Q: What are the two proteins, and how does the starting design sit on its target?

A: The target is a YCII-related domain-containing protein from a Myxococcaceae bacterium, possibly a single domain of it. The binder is a 116-residue nanobody, which the predictions cannot place on the target with any confidence. Every structure and every change in binding described here is computed, with nothing measured at the bench.

Q: The sequences are as follows, with numbering running straight along each chain rather than by an antibody scheme.

Target: MPTPLEPRYFLCKLLPPRASFASDMTPTERAAMESHVQYWTAKMVEGVALLFGPVLDPAGAWGVGVVRVEDEAALRRLQDEDPAIRAGIGLRYETLPMARVVSPIVEA

Starting nanobody: EVQLVESGGGLVQAGGSLGLSCSASGLTSPGSVLGWYRQAPGKQREFVARITAGGSADYADTVKGRFTISRDNAKNTVYLQMNSLKPEDTAVYYCSSLQISMVIYWGQGTLVTVSS

A model of the two together, with the target as the first chain:
Amino acid sequence: MPTPLEPRYFLCKLLPPRASFASDMTPTERAAMESHVQYWTAKMVEGVALLFGPVLDPAGAWGVGVVRVEDEAALRRLQDEDPAIRAGIGLRYETLPMARVVSPIVEA
Amino acid sequence: EVQLVESGGGLVQAGGSLGLSCSASGLTSPGSVLGWYRQAPGKQREFVARITAGGSADYADTVKGRFTISRDNAKNTVYLQMNSLKPEDTAVYYCSSLQISMVIYWGQGTLVTVSS
Repeated sequence: MPTPLEPRYFLCKLLPPRASFASDMTPTERAAMESHVQYWTAKMVEGVALLFGPVLDPAGAWGVGVVRVEDEAALRRLQDEDPAIRAGIGLRYETLPMARVVSPIVEA
Repeated sequence: EVQLVESGGGLVQAGGSLGLSCSASGLTSPGSVLGWYRQAPGKQREFVARITAGGSADYADTVKGRFTISRDNAKNTVYLQMNSLKPEDTAVYYCSSLQISMVIYWGQGTLVTVSS
């Protein structure tokens, strides 16, 4: 087997459509976010998502995630399939590659 | 199911003190952010205070120095000690829990009336 691709790690920010999103979600928005959590919980079981959760930013809460994938194209497919994105409610990702991850969840 | 039950509301004279408590049950993840919001008649619900499971607290400017939030993680209970109360503090106070989904669950509210 030739050298396998090294896994890549990305910091993913899920940005809400408005600063007040966490406090005034519509029923449709709430359902999408509940499905979003189920989606990424399954990705954690698969070893793809290392962590995710809400960030208490004074400018408005947003979601953080760290994922392990083979490349950017794989990440884009995961994000496109996220129920929060598929719902078309104005949520979007900003993504940055990480040089390295150190945590008890991954090999140090 | 997440359920939040507030208690401790009532009538108090200006300058007085009142303690609120909220019992949270059905939390699906440890470390939920617990908090208090309030709503006066005809006004929007506004943030009062919140506290993380690690004990980091934030307050609205209008209550800083007068209100103290605390929590007992073993009892899943959050408290709001309100001192130096003003008539402007009159409102229904809601306990809140911020979930990992960013969804906020609300209690039914407890009325605090501050008379002059």

How is each step judged?

A: Against the reference, meaning the best design so far, on which each new edit is made.

Q: What does D to N at position 58, in the binder's CDR2, do?

A: It leaves the predicted stability about the same. The edit removes a negative charge while keeping the shape, but neither version has a reliable placement, so there are no contacts to compare. D58 stays.

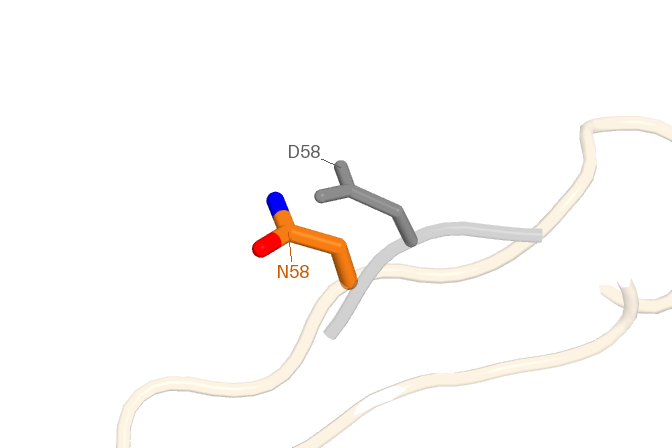
Position 58 changes from D to N with no target residue near enough to draw; close-ups show old side chains in gray, new ones in orange and target residues in blue. Only one of the repeated predictions is pictured each time, with dashes for its possible hydrogen bonds; the text goes by what most predictions agree on, which may be fewer bonds.

Q: And M to I at position 102, in CDR3?

A: This is predicted to destabilize the complex. A flexible chain becomes a shorter, branched one, though with both placements uncertain, contacts cannot explain the loss. M102 is retained.

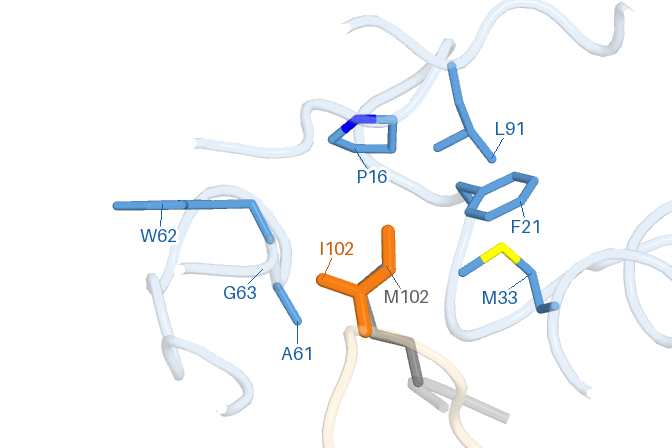
M to I at position 102, with target residues including F21, M33, A61 and W62.

Q: What about V to A at position 103?

A: The edit is predicted to stabilize the complex greatly, and this design becomes the reference. The nanobody now takes a definite position, with A103 against the target's M25. Valine branches right beside the backbone, and removing that branch may let CDR3 settle onto the surface.

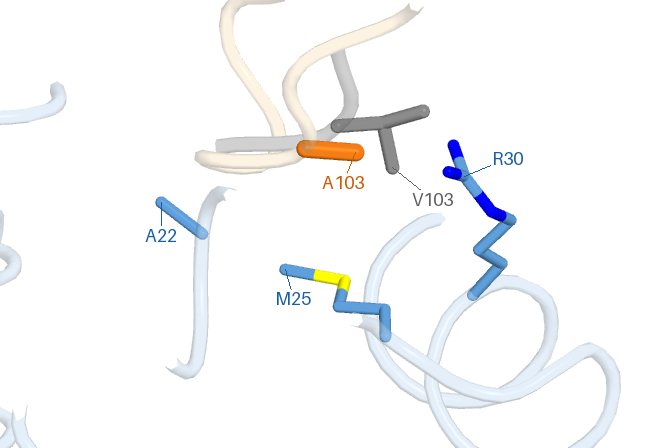
V to A at position 103, with the target's A22, M25 and R30.

Q: How does S to Q at position 101 fare?

A: A large destabilization is predicted, so S101 stays. Serine rests against M33 in a target helix, whereas with glutamine the nanobody has no dependable placement. Both are polar, which suggests that the extra length is the trouble.

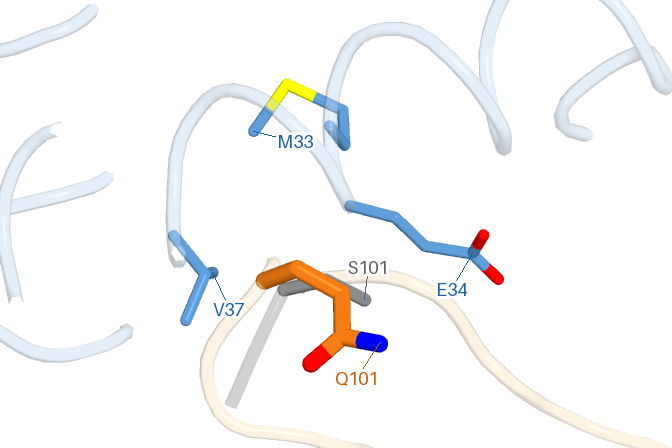
S to Q at position 101, with the target's M33, E34 and V37.

Q: What if position 101 goes from S to R?

A: That too is predicted to destabilize the complex severely, and it is dropped. Arginine might in principle pair with the target's nearby E34, but serine's contact with M33 gives way to an uncertain arrangement. There is probably too little room for so long a side chain.

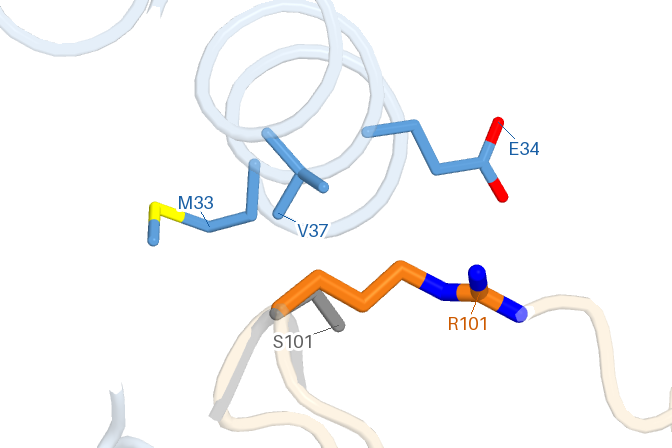
S to R at position 101, beside target residues M33, E34 and V37.

Q: What comes of L to F at position 98, also in CDR3?

A: Predicted stability hardly moves. Leucine touches the target's L56, and the ring reaches P54 and A61 as well. The binder's S101 also gains a hydrogen bond to the target's E34, and M102 meets its F21 and M33. The added contacts bring no clear benefit, so L98 remains.

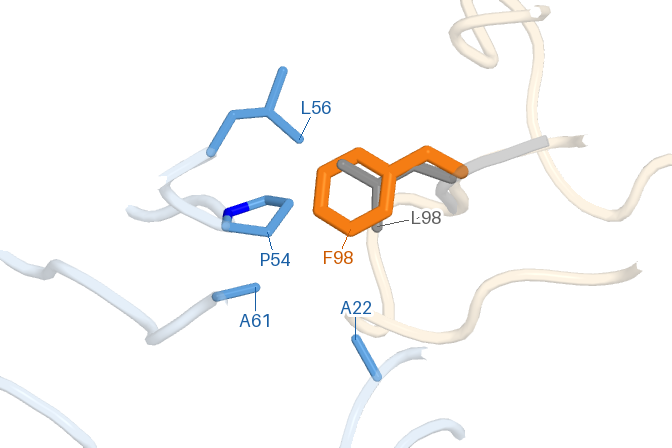
L to F at position 98, with the target's A22, P54, L56 and A61.

Q: What about A to V at position 103 together with Y to F at position 105?

A: The pair is predicted to destabilize the complex sharply and is discarded. In the reference, A103 touches the target's M25, while Y105 lies against R30 and hydrogen-bonds to it. The variant cannot be placed reliably. Restoring valine may be enough to explain that, so the cost of losing tyrosine's hydroxyl is unknown.

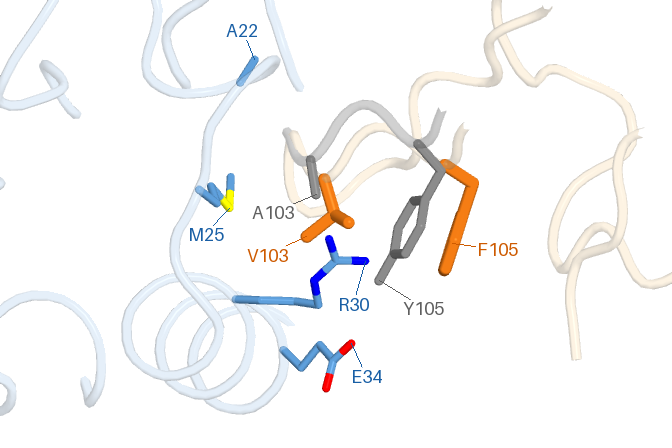
A to V at position 103 and Y to F at position 105, with the target's A22, M25, R30 and E34.

Q: And S to W at position 101 with A to Y at position 103?

A: Together they are predicted to be strongly destabilizing, and neither is kept. Small residues touching the target's M33 and M25 become large aromatics, and the placement turns uncertain. Crowding is plausible, but this step alone cannot separate the two edits.

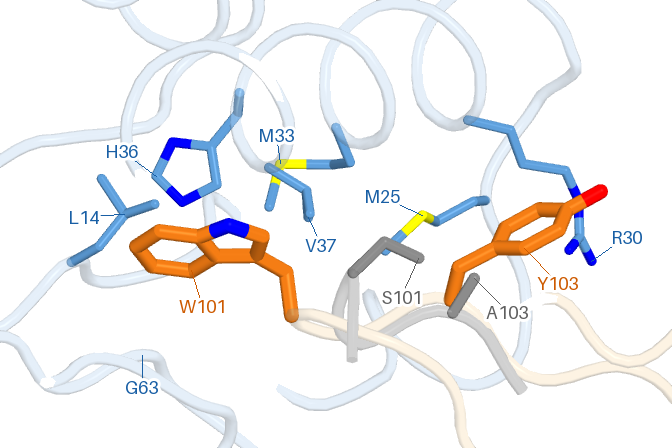
S to W at position 101 and A to Y at position 103, laid onto the earlier design's pose near target residues including M25, R30, M33 and V37.

Q: What does S to M at position 101 give?

A: It gives a large predicted destabilization, leaving the reference as it is. A nonpolar chain might seem a match for the target's M33, which serine touches, yet no trustworthy arrangement emerges. Polar, charged and nonpolar replacements all fare alike here, pointing to size as the limit.

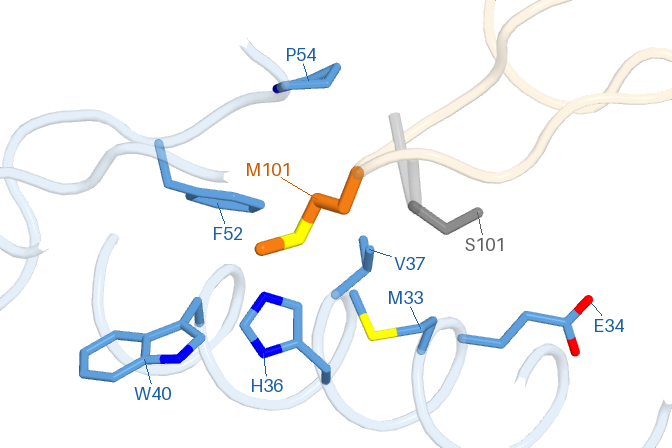
S to M at position 101, laid onto the earlier design's pose near target residues including M33, E34, V37 and F52.

Q: How about L to G at position 98?

A: The complex is predicted to be far less stable, so leucine stays. Glycine has no side chain to cover the target's L56, and the nanobody's position becomes unclear. Lost nonpolar contact and a floppier loop could both contribute.

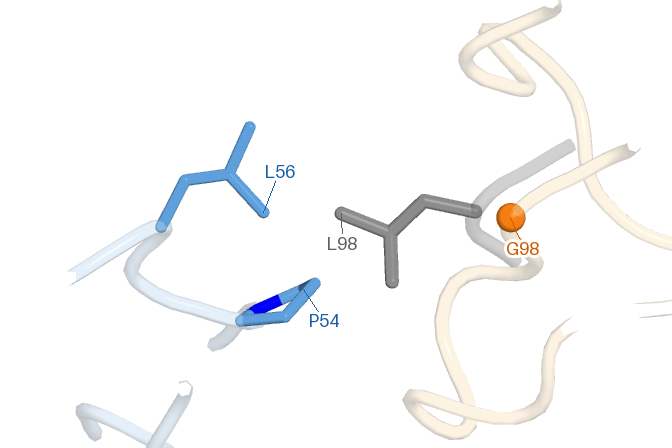
L to G at position 98, with the target's P54 and L56.

Q: What happens with I to L at position 100?

A: No real change in stability is predicted. Both isomers nestle against the target's V37, in a helix, and F52, in a strand. This hydrophobic patch seems to accept either shape, and the reference keeps I100.

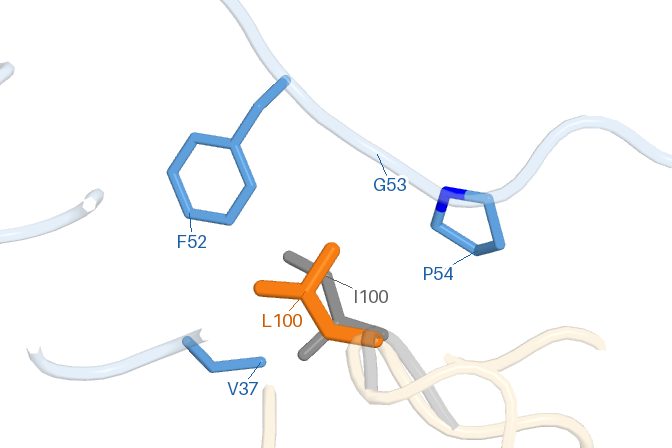
I to L at position 100, with the target's V37, F52, G53 and P54.

Q: And A to Y at position 103 by itself?

A: The predicted effect is about neutral, and A103 stays. Tyrosine keeps the contact with the target's M25 and adds R30, while the binder's M102 reaches F21. In exchange, L98 leaves the target's L56, I104 leaves S23, and W106 loses its hydrogen bond to the S23 backbone. Since a large ring is tolerated, valine's problem is more likely branching than bulk. It also points to W101 as the cause of the earlier paired loss.

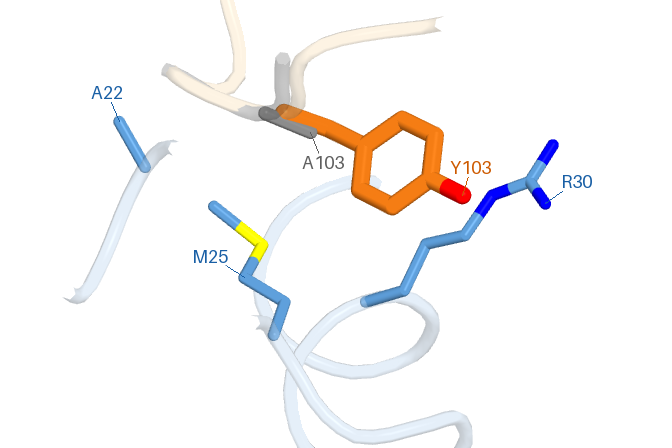
A to Y at position 103, with the target's A22, M25 and R30.

Q: What about I to F at position 100 plus S to R at position 101?

A: This combination is predicted to destabilize the complex heavily and is set aside. I100 sits on the target's V37 and F52, and S101 on M33, but the variant has no credible placement. R101 is very damaging alone, so little can be learned about F100.

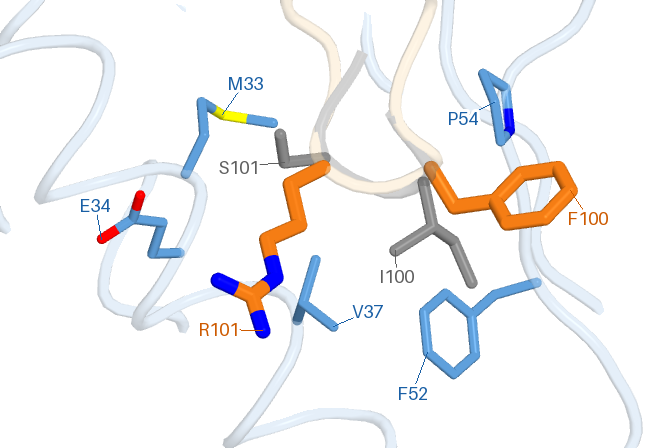
I to F at position 100 and S to R at position 101, laid onto the earlier design's pose with the target's M33, E34, V37, F52 and P54.

Q: How does L to W at position 98 turn out?

A: It is predicted to destabilize the complex, so L98 is kept. Tryptophan still covers the target's L56 and adds A22 and A61. The binder's M102 picks up F21, but W106 no longer leans on S23. As phenylalanine is tolerated, the double ring may simply exceed the comfortable size.

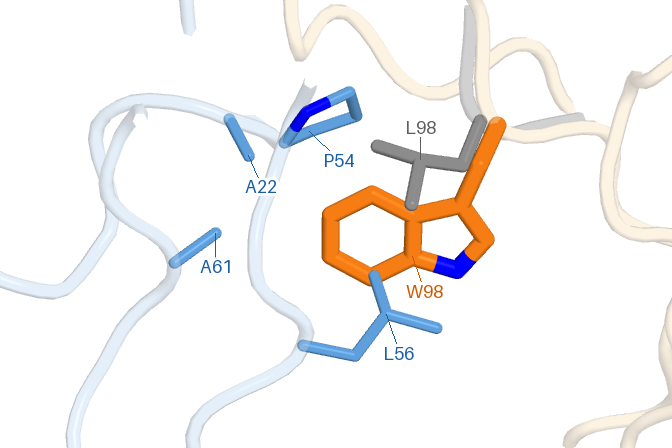
L to W at position 98, with the target's A22, P54, L56 and A61.

Q: What does M to Q at position 102 do?

A: The prediction is a steep loss of stability, and M102 stays. Methionine lies among the target's P54, A61 and W62, while the glutamine variant cannot be confidently positioned. An amide of similar length probably suits these nonpolar surroundings poorly. With the earlier isoleucine result, this suggests that both shape and hydrophobicity matter.

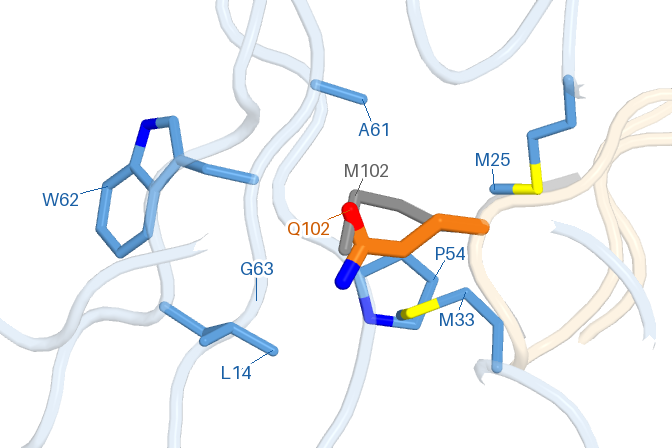
M to Q at position 102, with target residues including M33, P54, A61 and W62.

Q: What about L to M at position 98 with Q to R at position 99?

A: These edits are predicted to stabilize the complex, and both enter the reference. M98 keeps leucine's contact with the target's L56 and adds P54. Q99 only grazes P54, and R99 brushes both P54 and the acidic E34. The binder's M102 gains F21, while W106 gives up its hydrogen bond to the S23 backbone. Better packing or charge attraction could be responsible, but neither edit is tested alone.

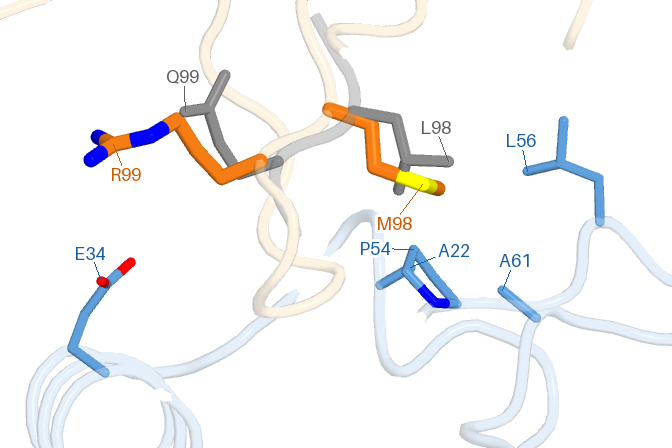
L to M at position 98 and Q to R at position 99, with the target's A22, E34, P54, L56 and A61.

Q: And R to W at position 99 with S to L at position 101?

A: A major destabilization is predicted, and both are rejected. In the reference, R99 skims the target's E34 and P54, and S101 touches M33 and hydrogen-bonds to E34. Neither new side chain offers that charge or hydroxyl, and the placement becomes doubtful. The result fits the other enlargements at 101, though W99 may contribute.

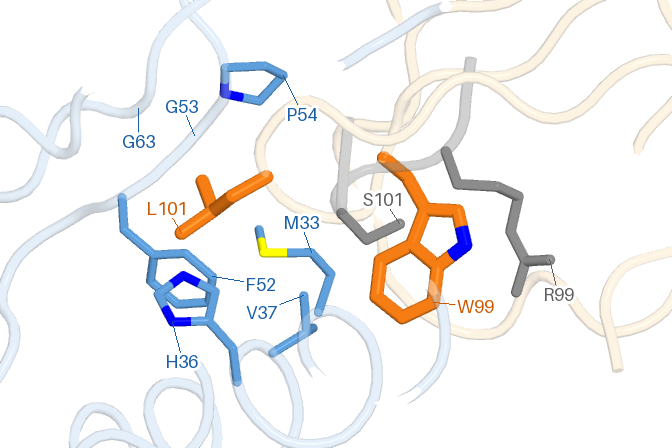
R to W at position 99 and S to L at position 101, laid onto the earlier design's pose near target residues including M33, V37, F52 and P54.

Q: What does Y to E at position 105 do?

A: It is predicted to stabilize the complex and is carried forward. In the reference, tyrosine merely rests against the target's R30, whereas glutamate forms a salt bridge with it, the likely source of the gain. The binder's framework Y37 also meets the target's S23, while I104 loses a backbone-to-backbone hydrogen bond with A22.

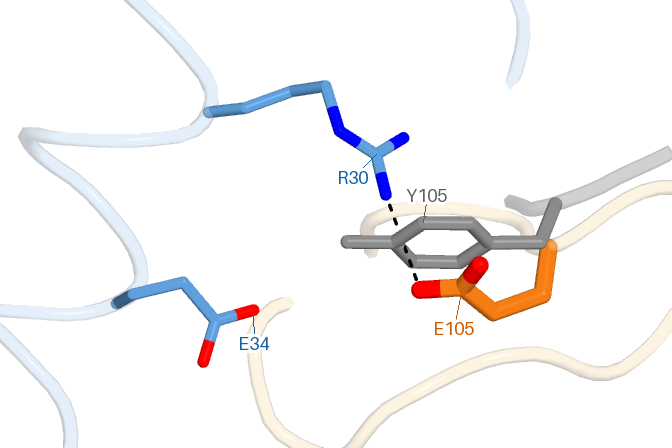
Y to E at position 105, with the target's R30 and E34.

Q: Which design comes out best overall?

A: The one carrying M98, R99, A103 and E105. Its complex is predicted to be far more stable than the starting one, although confidence in the modelled interface is only moderate.

Its sequence is: EVQLVESGGGLVQAGGSLGLSCSASGLTSPGSVLGWYRQAPGKQREFVARITAGGSADYADTVKGRFTISRDNAKNTVYLQMNSLKPEDTAVYYCSSMRISMAIEWGQGTLVTVSS

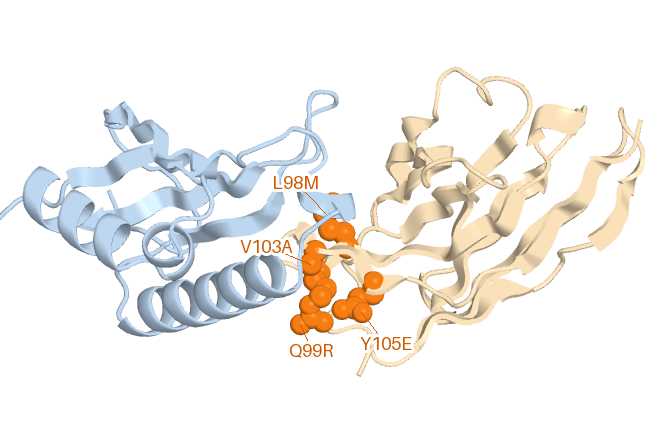
The whole final complex, with the target pale blue, the binder pale orange and side chains that differ from the start as orange spheres.

Q: So what does this target want from a binder?

A: The predictions favor an interface carried by CDR3, with a nonpolar center. That means a medium-sized hydrophobic residue at 98 on the target's P54 and L56, isoleucine or leucine at 100 on V37 and F52, and methionine at 102 among F21, P54, A61 and W62. Small residues fit between these and the helix: serine at 101 hydrogen-bonds to E34, and alanine at 103 touches M25 and R30.

Complementary charges complete the modelled site, with the binder's E105 pairing with the target's R30 and, in the final design, R99 with E34. The binder's I104, Y37 and W106 lie on the target's S23, and its V33 and R50 on L56, though none of those five is tested by an edit.

The predictions argue against enlarging 101, valine at 103, glycine or tryptophan at 98, and isoleucine or glutamine at 102. Aromatic rings at 98 and 103 reach more of the target without improving predicted stability, so extra contact alone is a poor guide.